The target is a KaiB domain-containing protein from Pedobacter lusitanus, or possibly one domain of it, and the binder is a nanobody. Both chains are numbered sequentially, without an antibody numbering scheme.

Target sequence: MLYSVGKRTDYQLTLFITGASYNSVKAINNIKFICEKYLQGNYALDIIDVYQIPEIVLKEQLTVLPTLIRRGAETYKRLVGDLSDIPAVLRGLGVNFKDKE

Starting nanobody: QVQLQESGGGLVQAGGSLRLSCAASRSLSNFLLLNWYRQPPGMQRELVATIPTNEGPQYADSVKGRFTISRDRARNTVYLQMNSLKPEDTGVYYCNALLYGSGSVRAKDYWGQGTQVTVSS

A model of the two together, with the target as the first chain:
């Protein structure tokens, strides 16, 4: 089953975490906030705990966790950390701002 | 798949207390996070409190010392005790669970329908 089932979206996001560690909890909550505020209806978010599938660490080259990956046909963006710097996360994901403030 | 149903909202005067309940249709033993969110009028939904699996509760600064999140494992219920309520606490309160799926490496996000809390001066 697909992680997010629905309409085609521009922001296919996967957040890799280490269980409910402090930084993972912050990253989860920050990316959910970002998606709701800035990407409404235009995203799919999967949250994967690497403790549930350890081999993914090597496959996705996850040297630091949590890690957020945006993946598309011609798009690949990778961010690490707790995602607390919202402007930096938006820039790192390549989010186009049509509406400032 | 789990269904979440909030209850316990209502109208209360400032300084008062309410206890919200969130009943789950099945066990929450496979949770990653159990949360309460709220949506004030005209604003974005915001995290109020969280129980991370195997960790202690965490709270938004605006509610620390006044609100307590807890769970009753036997009743599959999550609670939010809200004391010393202020008009700024007015909003729709949502129960949210991020659960591991059976045979799935992905955590799945489940939301209740919300319960209105109105705090009058």
């Amino acid at each position: 089953m697909l992680y997010s089932v629905g309409k085609r979206t521009d922001y296919q996001l996967t957040l890799f975490i280490t269980g409910a560690s402090y930084n993972s909890v912050k990253a989860i909550n920050n990316i959910k906030f970002i998606c709701e505020k800035y990407l409404q209806g235009n995203y799919a978010l999967d949250i994967i705990d690497v403790y549930q599938i350890p081999e993914i660490v090597l496959k996705e080259q996850l040297t630091v966790l949590p890690t957020l990956i945006r993946r598309g046909a011609e798009t690949y963006k990778r961010l690490v950390g707790d995602l607390s710097d919202i402007p930096a996360v938006l820039r790192g994901l390549g989010v186009n701002f049509k509406d400032k403030e | 798949q789990v269904q979440l149903q909030e209850s316990g909202g209502g109208l209360v005067q400032a300084g008062g207390s309410l206890r919200l309940s969130c009943a789950a249709s099945r066990s929450l033993s496979n949770f990653l996070l159990l949360n309460w969110y709220r949506q004030p009028p005209g604003m974005q939904r915001e995290l109020v409190a969280t129980i991370p699996t195997n960790e202690g509760p965490q709270y938004a600064d605006s509610v620390k010392g006044r609100f307590t999140i807890s769970r009753d494992r036997a009743r599959n219920t999550v609670y939010l005790q809200m004391n010393s309520l202020k008009p700024e606490d007015t909003g729709v309160y949502y129960c949210n669970a991020l659960l591991y799926g059976s045979g799935s490496v992905r955590a799945k996000d489940y939301w209740g329908q919300g319960t209105q809390v109105t705090v009058s001066s």

The site spans a helical face carrying Val25, Ile28, Lys32 and Glu36, a strand running from Asp46 to Asp49, and the Gly19–Ala20 loop. The nanobody meets it with all three CDRs and part of its framework. Nothing here is measured: the structures and the effects on binding are all computational predictions. Each step mutates the working design, the best so far, and is judged against it.

## Step 1: L33F and P52R

It would seem that L33F in CDR1 with P52R in CDR2 leaves predicted affinity far lower. Both original residues rest on target Val25, and Leu33 also touches target Ile28. The variant has no reliable pose; two larger side chains may crowd this hydrophobic patch.

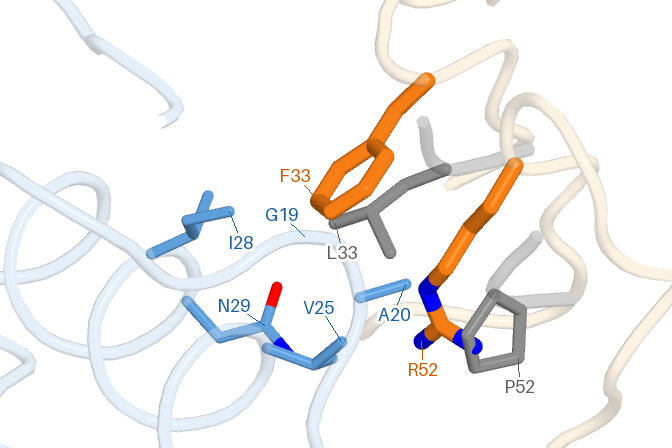
L33F and P52R near target Val25 and Ile28, with old side chains gray, new ones orange and target residues blue. The close-ups each come from a single predicted structure, whose polar contacts are dashed; the description keeps to bonds found in a majority of the models.

## Step 2: L32I and L33K

As a variant of the working design, L32I with L33K is a much weaker predicted binder. Leu32 in CDR1 normally covers target Ile17, Gly19 and Ala20. No convincing complex emerges, perhaps because Lys33 brings a charge to a nonpolar surface, though the altered branching at 32 could also matter.

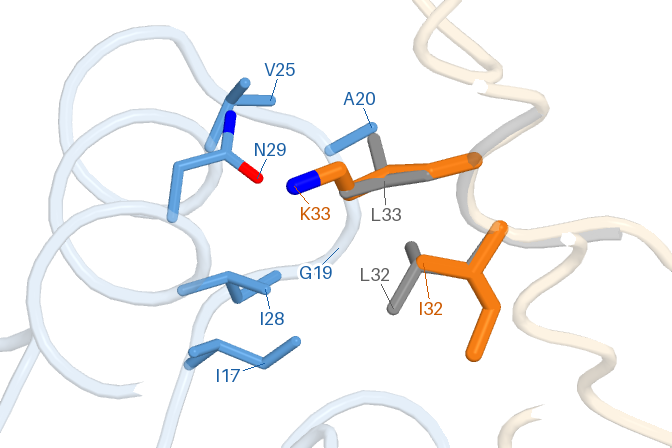
L32I and L33K, overlaid on the earlier pose, near target Ile17, Ala20, Val25 and Ile28.

## Step 3: E55V and A107G

In the E55V, A107G variant, modelled recognition is far poorer. Val55 in CDR2 only grazes target Ala20, as the glutamate did. In CDR3, Gly107 keeps the backbone hydrogen bond to target Ile47 but loses the packing, and Val105 leaves target Ile48. Glycine probably loosens the loop's hold.

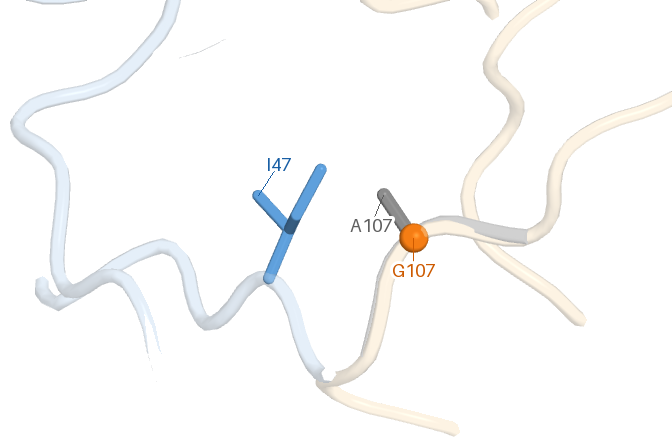
A107G beside target Ile47.

## Step 4: E55R and V105P

E55R with V105P raises predicted affinity, and this becomes the working design. Arg55 lies against target Ala20 and hydrogen-bonds to its backbone. Pro105 retains valine's contacts with target Ile48 and Ile53, adding Gln52 and a backbone hydrogen bond to Asp49. Arginine's reach and proline's rigidity could both contribute.

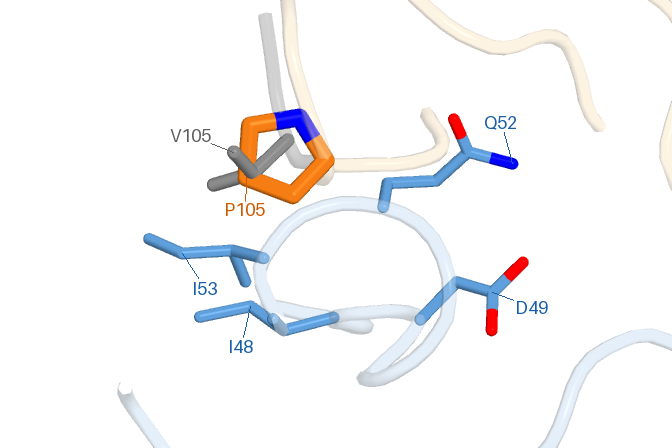
V105P among target Ile48, Asp49, Gln52 and Ile53.

## Step 5: P105H and D109A

P105H with D109A gives a much weaker predicted binder. The pair replaces the newly placed proline and removes the salt bridge from Asp109, in CDR3, to target Lys32. Without a dependable pose, I cannot say which costs more.

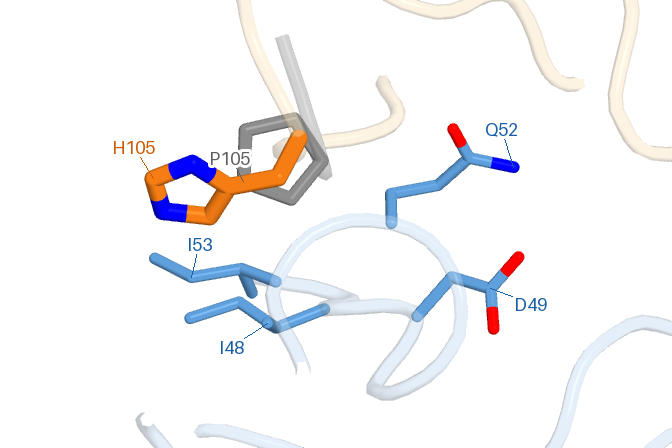
P105H near target Ile48, Asp49, Gln52 and Ile53.

## Step 6: A107P and D109G

With A107P and D109G, computed recognition is far poorer. Proline has no amide hydrogen, which may disrupt the backbone pairing of position 107 with target Ile47, and glycine offers no charge to target Lys32. The model finds no trustworthy binding mode.

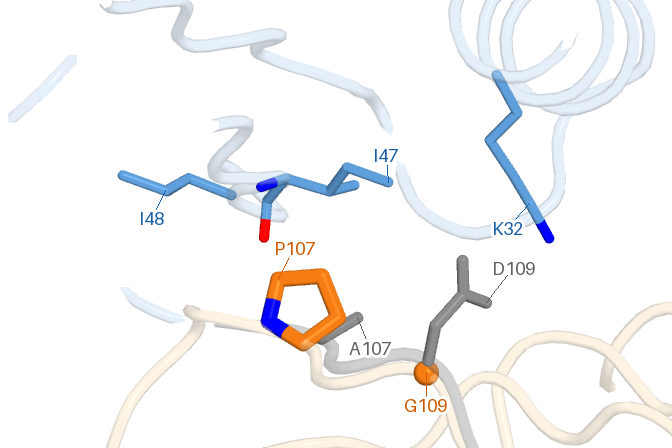
A107P and D109G, overlaid on the earlier pose, near target Lys32, Ile47 and Ile48.

## Step 7: L32G and P105V

It would seem that L32G with P105V leaves predicted affinity far lower. Gly32 merely brushes target Ala20, Val105 keeps only target Ile53, and Tyr100 in CDR3 loses its hydrogen bond to target Asp49. New contacts elsewhere, including Tyr100 on target Ile17, apparently cannot compensate.

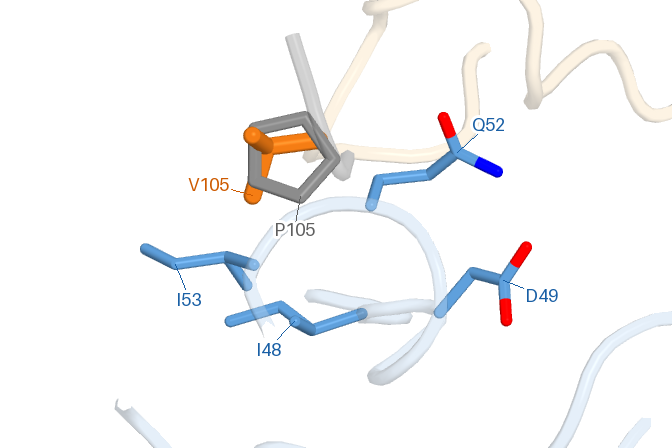
P105V near target Ile48, Asp49, Gln52 and Ile53.

## Step 8: P52Y and P105F

The P52Y, P105F variant is a weaker predicted binder. Both aromatics preserve the prolines' contacts, but Arg55 stops packing on target Ala20, and Leu98 in CDR3 comes away from target Ile47. The added bulk may displace neighbours.

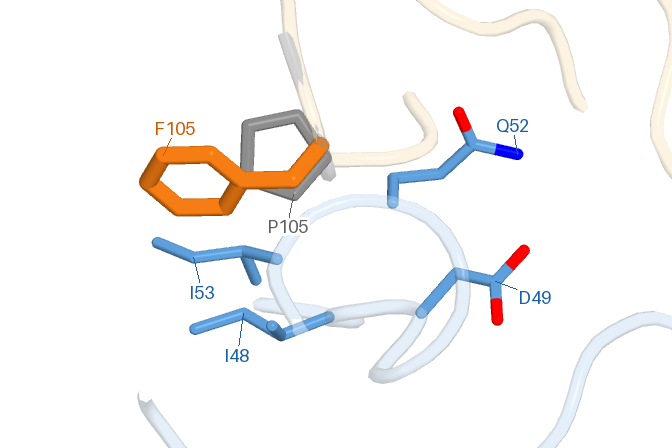
P105F against target Ile48, Asp49, Gln52 and Ile53.

## Step 9: L32V and R106E

In the L32V, R106E variant, modelled recognition is far poorer. The shorter Val32 only skims the surface leucine covered. In CDR3, Arg106 forms a salt bridge with target Asp46, whereas Glu106 puts a like charge beside it, probably turning attraction into repulsion.

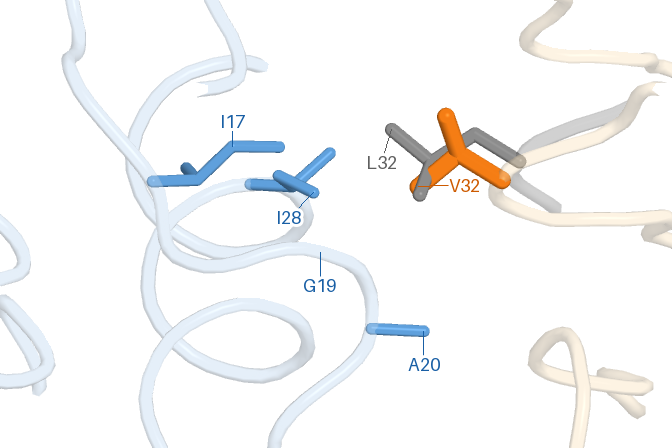
L32V facing target Ile17, Gly19, Ala20 and Ile28.

## Step 10: L32N and D109M

L32N with D109M sharply lowers predicted affinity. Asparagine puts a polar group where leucine meets a largely nonpolar patch, and methionine cannot form the salt bridge to target Lys32. No pose is secure, so both explanations are inferences.

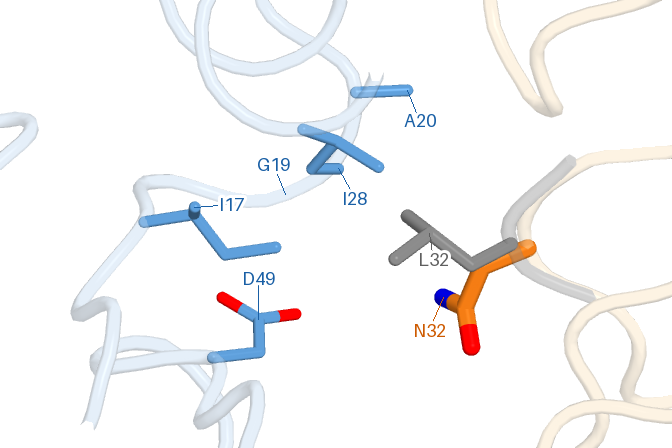
L32N, overlaid on the earlier pose, near target Ile17, Gly19 and Ala20.

## Step 11: L98M and A107L

L98M with A107L makes a stronger predicted binder, and is carried forward as the working design. Leu107 keeps alanine's hold on target Ile47 and also reaches Ile48, plausibly burying more hydrophobic surface. Met98 stays on target Ile28 but gives up Ile47. The gain comes despite Leu32 leaving target Ile17 and Pro105 losing its bond to target Asp49.

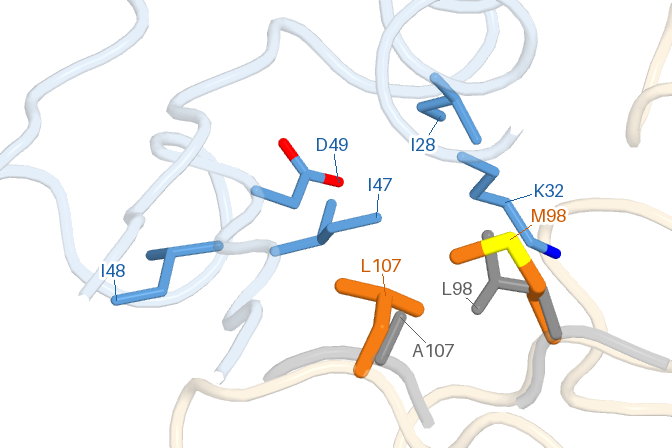
L98M and A107L near target Ile28, Ile47 and Ile48.

## Step 12: P105I and L107A

With P105I and L107A, computed recognition is far poorer. Ala107 retains only the backbone bond to target Ile47. Ile105 adds target Ile48 to the Ile53 contact that proline makes, and other contacts appear elsewhere. Lost packing at 107 may matter, but the contacts hardly explain so large a drop.

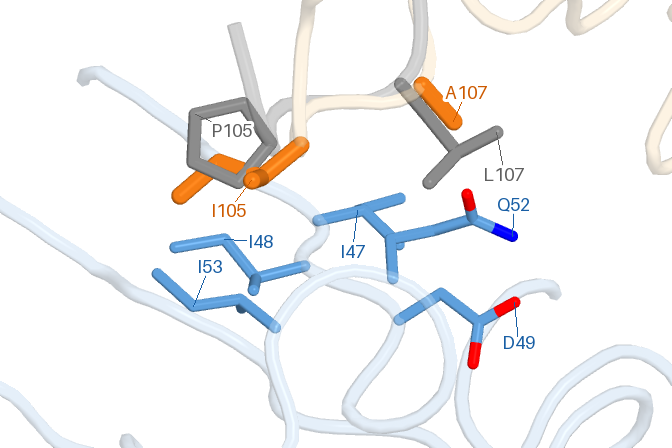
P105I and L107A along target Ile47, Ile48 and Ile53.

## Step 13: P52N and L107G

It would seem that P52N with L107G leaves predicted affinity far lower. Asn52 touches target Ala20 as well as Val25, while Arg55 loses its packing on Ala20. Pro105 regains its bond to target Asp49, but Gly107 again holds target Ile47 by backbone alone, which may be insufficient.

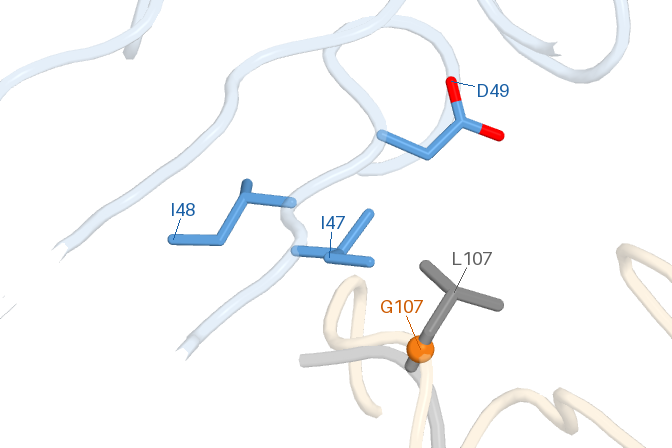
L107G beside target Ile47, Ile48 and Asp49.

## Step 14: M98L and P105V

M98L with P105V gives a predicted binder about as effective as the working design, which stays. Leu98 recovers target Ile47, and Val105 touches target Ile48 as well as Ile53. Neither methionine nor proline looks essential here, hinting that Arg55 and Leu107 contributed more to the earlier gains.

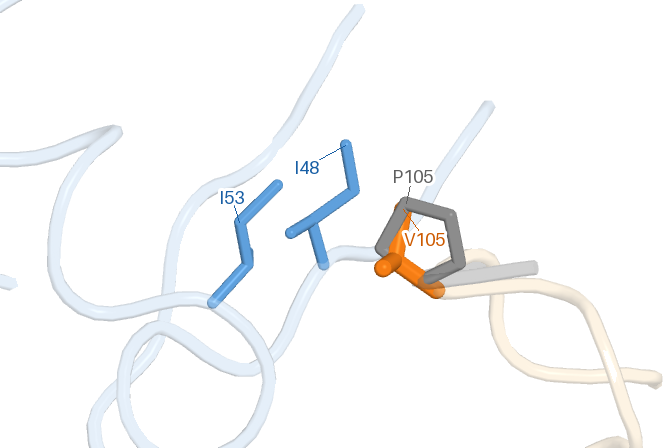
P105V against target Ile48 and Ile53.

## Step 15: Y100F and L107A

In the Y100F, L107A variant, modelled recognition is essentially intact, and the working design is unchanged. Phe100 still lies on target Asp49 but loses the hydrogen bond and the Gln52 contact. Ala107 gives up target Ile48 yet, unlike in step 12, still packs on Ile47. Leu32 gains target Ile17 and Ile28, and framework Tyr37 bonds to target Lys32, perhaps offsetting the losses. Leucine at 107 is therefore not indispensable.

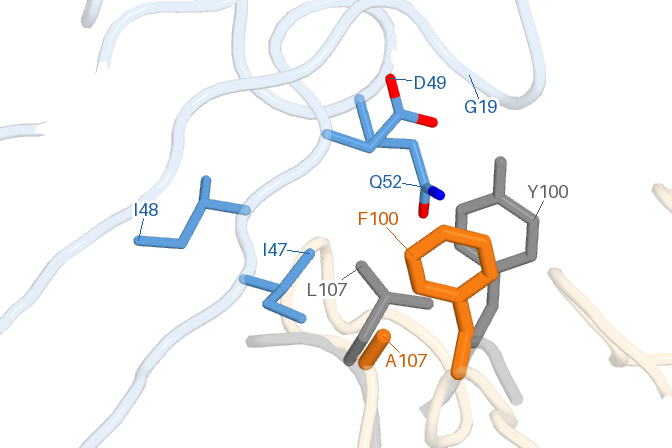
Y100F and L107A near target Ile47, Ile48, Asp49 and Gln52.

## Step 16: Y100F and L107H

Y100F with L107H leaves predicted affinity far lower. Since Phe100 was tolerated alongside alanine, histidine is the likely cause. It contacts target Asp46 and Ile47, even adding a hydrogen bond to the Ile47 backbone, but misses Ile48, and Arg55 shifts from target Ala20 toward Ser21. A polar ring may sit poorly by these isoleucines.

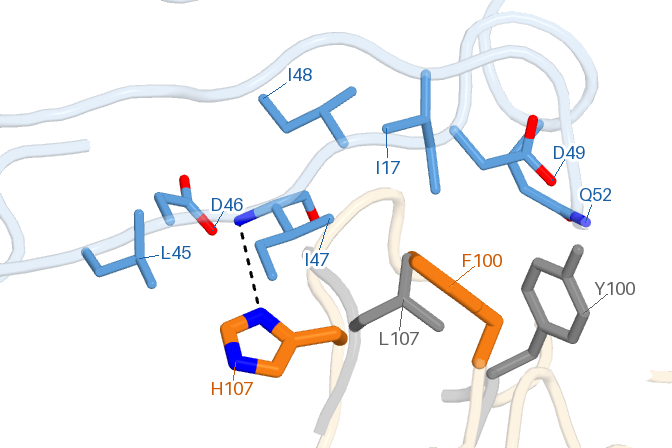
Y100F and L107H along target Asp46, Ile47, Ile48 and Asp49.

## Step 17: L32Y and P52Y

L32Y with P52Y yields a weaker predicted binder. Tyr32 adds target Ile17 and Ile28 and a hydrogen bond to the Gly19 backbone, while Tyr52 stays on target Val25. However, the nanobody's Leu33, Leu47 and Arg55 lose their packing on target Ile28, Asn29 and Ala20, respectively. The rings may prop the surfaces apart.

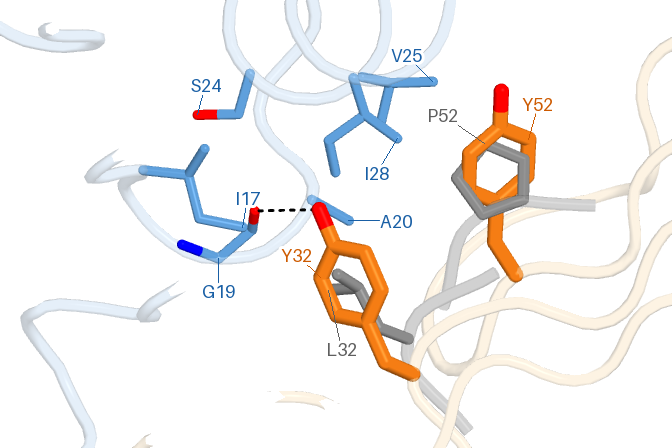
L32Y and P52Y near target Ile17, Gly19, Val25 and Ile28.

## Step 18: M98L and G101A

With M98L and G101A, computed recognition is about the same, so neither is kept. Leu98 again touches both target Ile28 and Ile47. Position 101 in CDR3 makes no lasting target contact as either glycine or alanine.

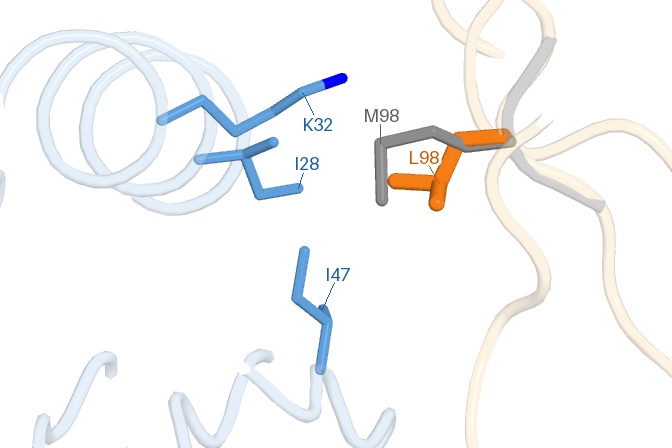
M98L near target Ile28, Lys32 and Ile47.

## The final design

The best design comes from step 11 and carries E55R, L98M, V105P and A107L. It is predicted to bind far better than the start, with a confidently modelled interface.

Final nanobody: QVQLQESGGGLVQAGGSLRLSCAASRSLSNFLLLNWYRQPPGMQRELVATIPTNRGPQYADSVKGRFTISRDRARNTVYLQMNSLKPEDTGVYYCNAMLYGSGSPRLKDYWGQGTQVTVSS

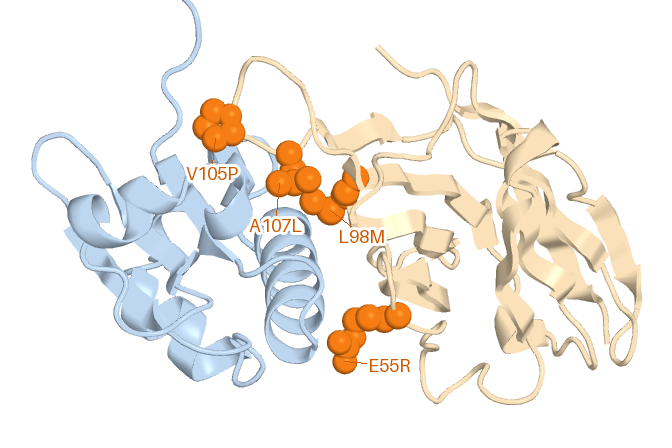
The final complex, with the target pale blue, the nanobody pale orange and side chains that differ from the start as orange spheres.

Because the mutations came in pairs, single-residue preferences remain inferences. The predictions favor a snug nonpolar centre: Leu32 on the target's Gly19–Ala20 loop, Leu33 and Pro52 on target Val25, and methionine or leucine at 98 on target Ile28. Along the target strand, they favor backbone pairing between position 107 and Ile47, supported by leucine or, in some contexts, alanine. Proline or valine at 105 serves against target Ile53, and tyrosine or phenylalanine at 100 against target Asp49.

Around that centre, they favor Arg55 reaching the backbone of target Ala20, and complementary charges: Arg106 with target Asp46, Asp109 with target Lys32, and framework Arg45, never varied, with target Glu36. They argue against shrinking Leu32, enlarging Pro52, putting charge or bulk at 33, placing glycine, proline or histidine at 107, and breaking the salt bridges at 106 and 109.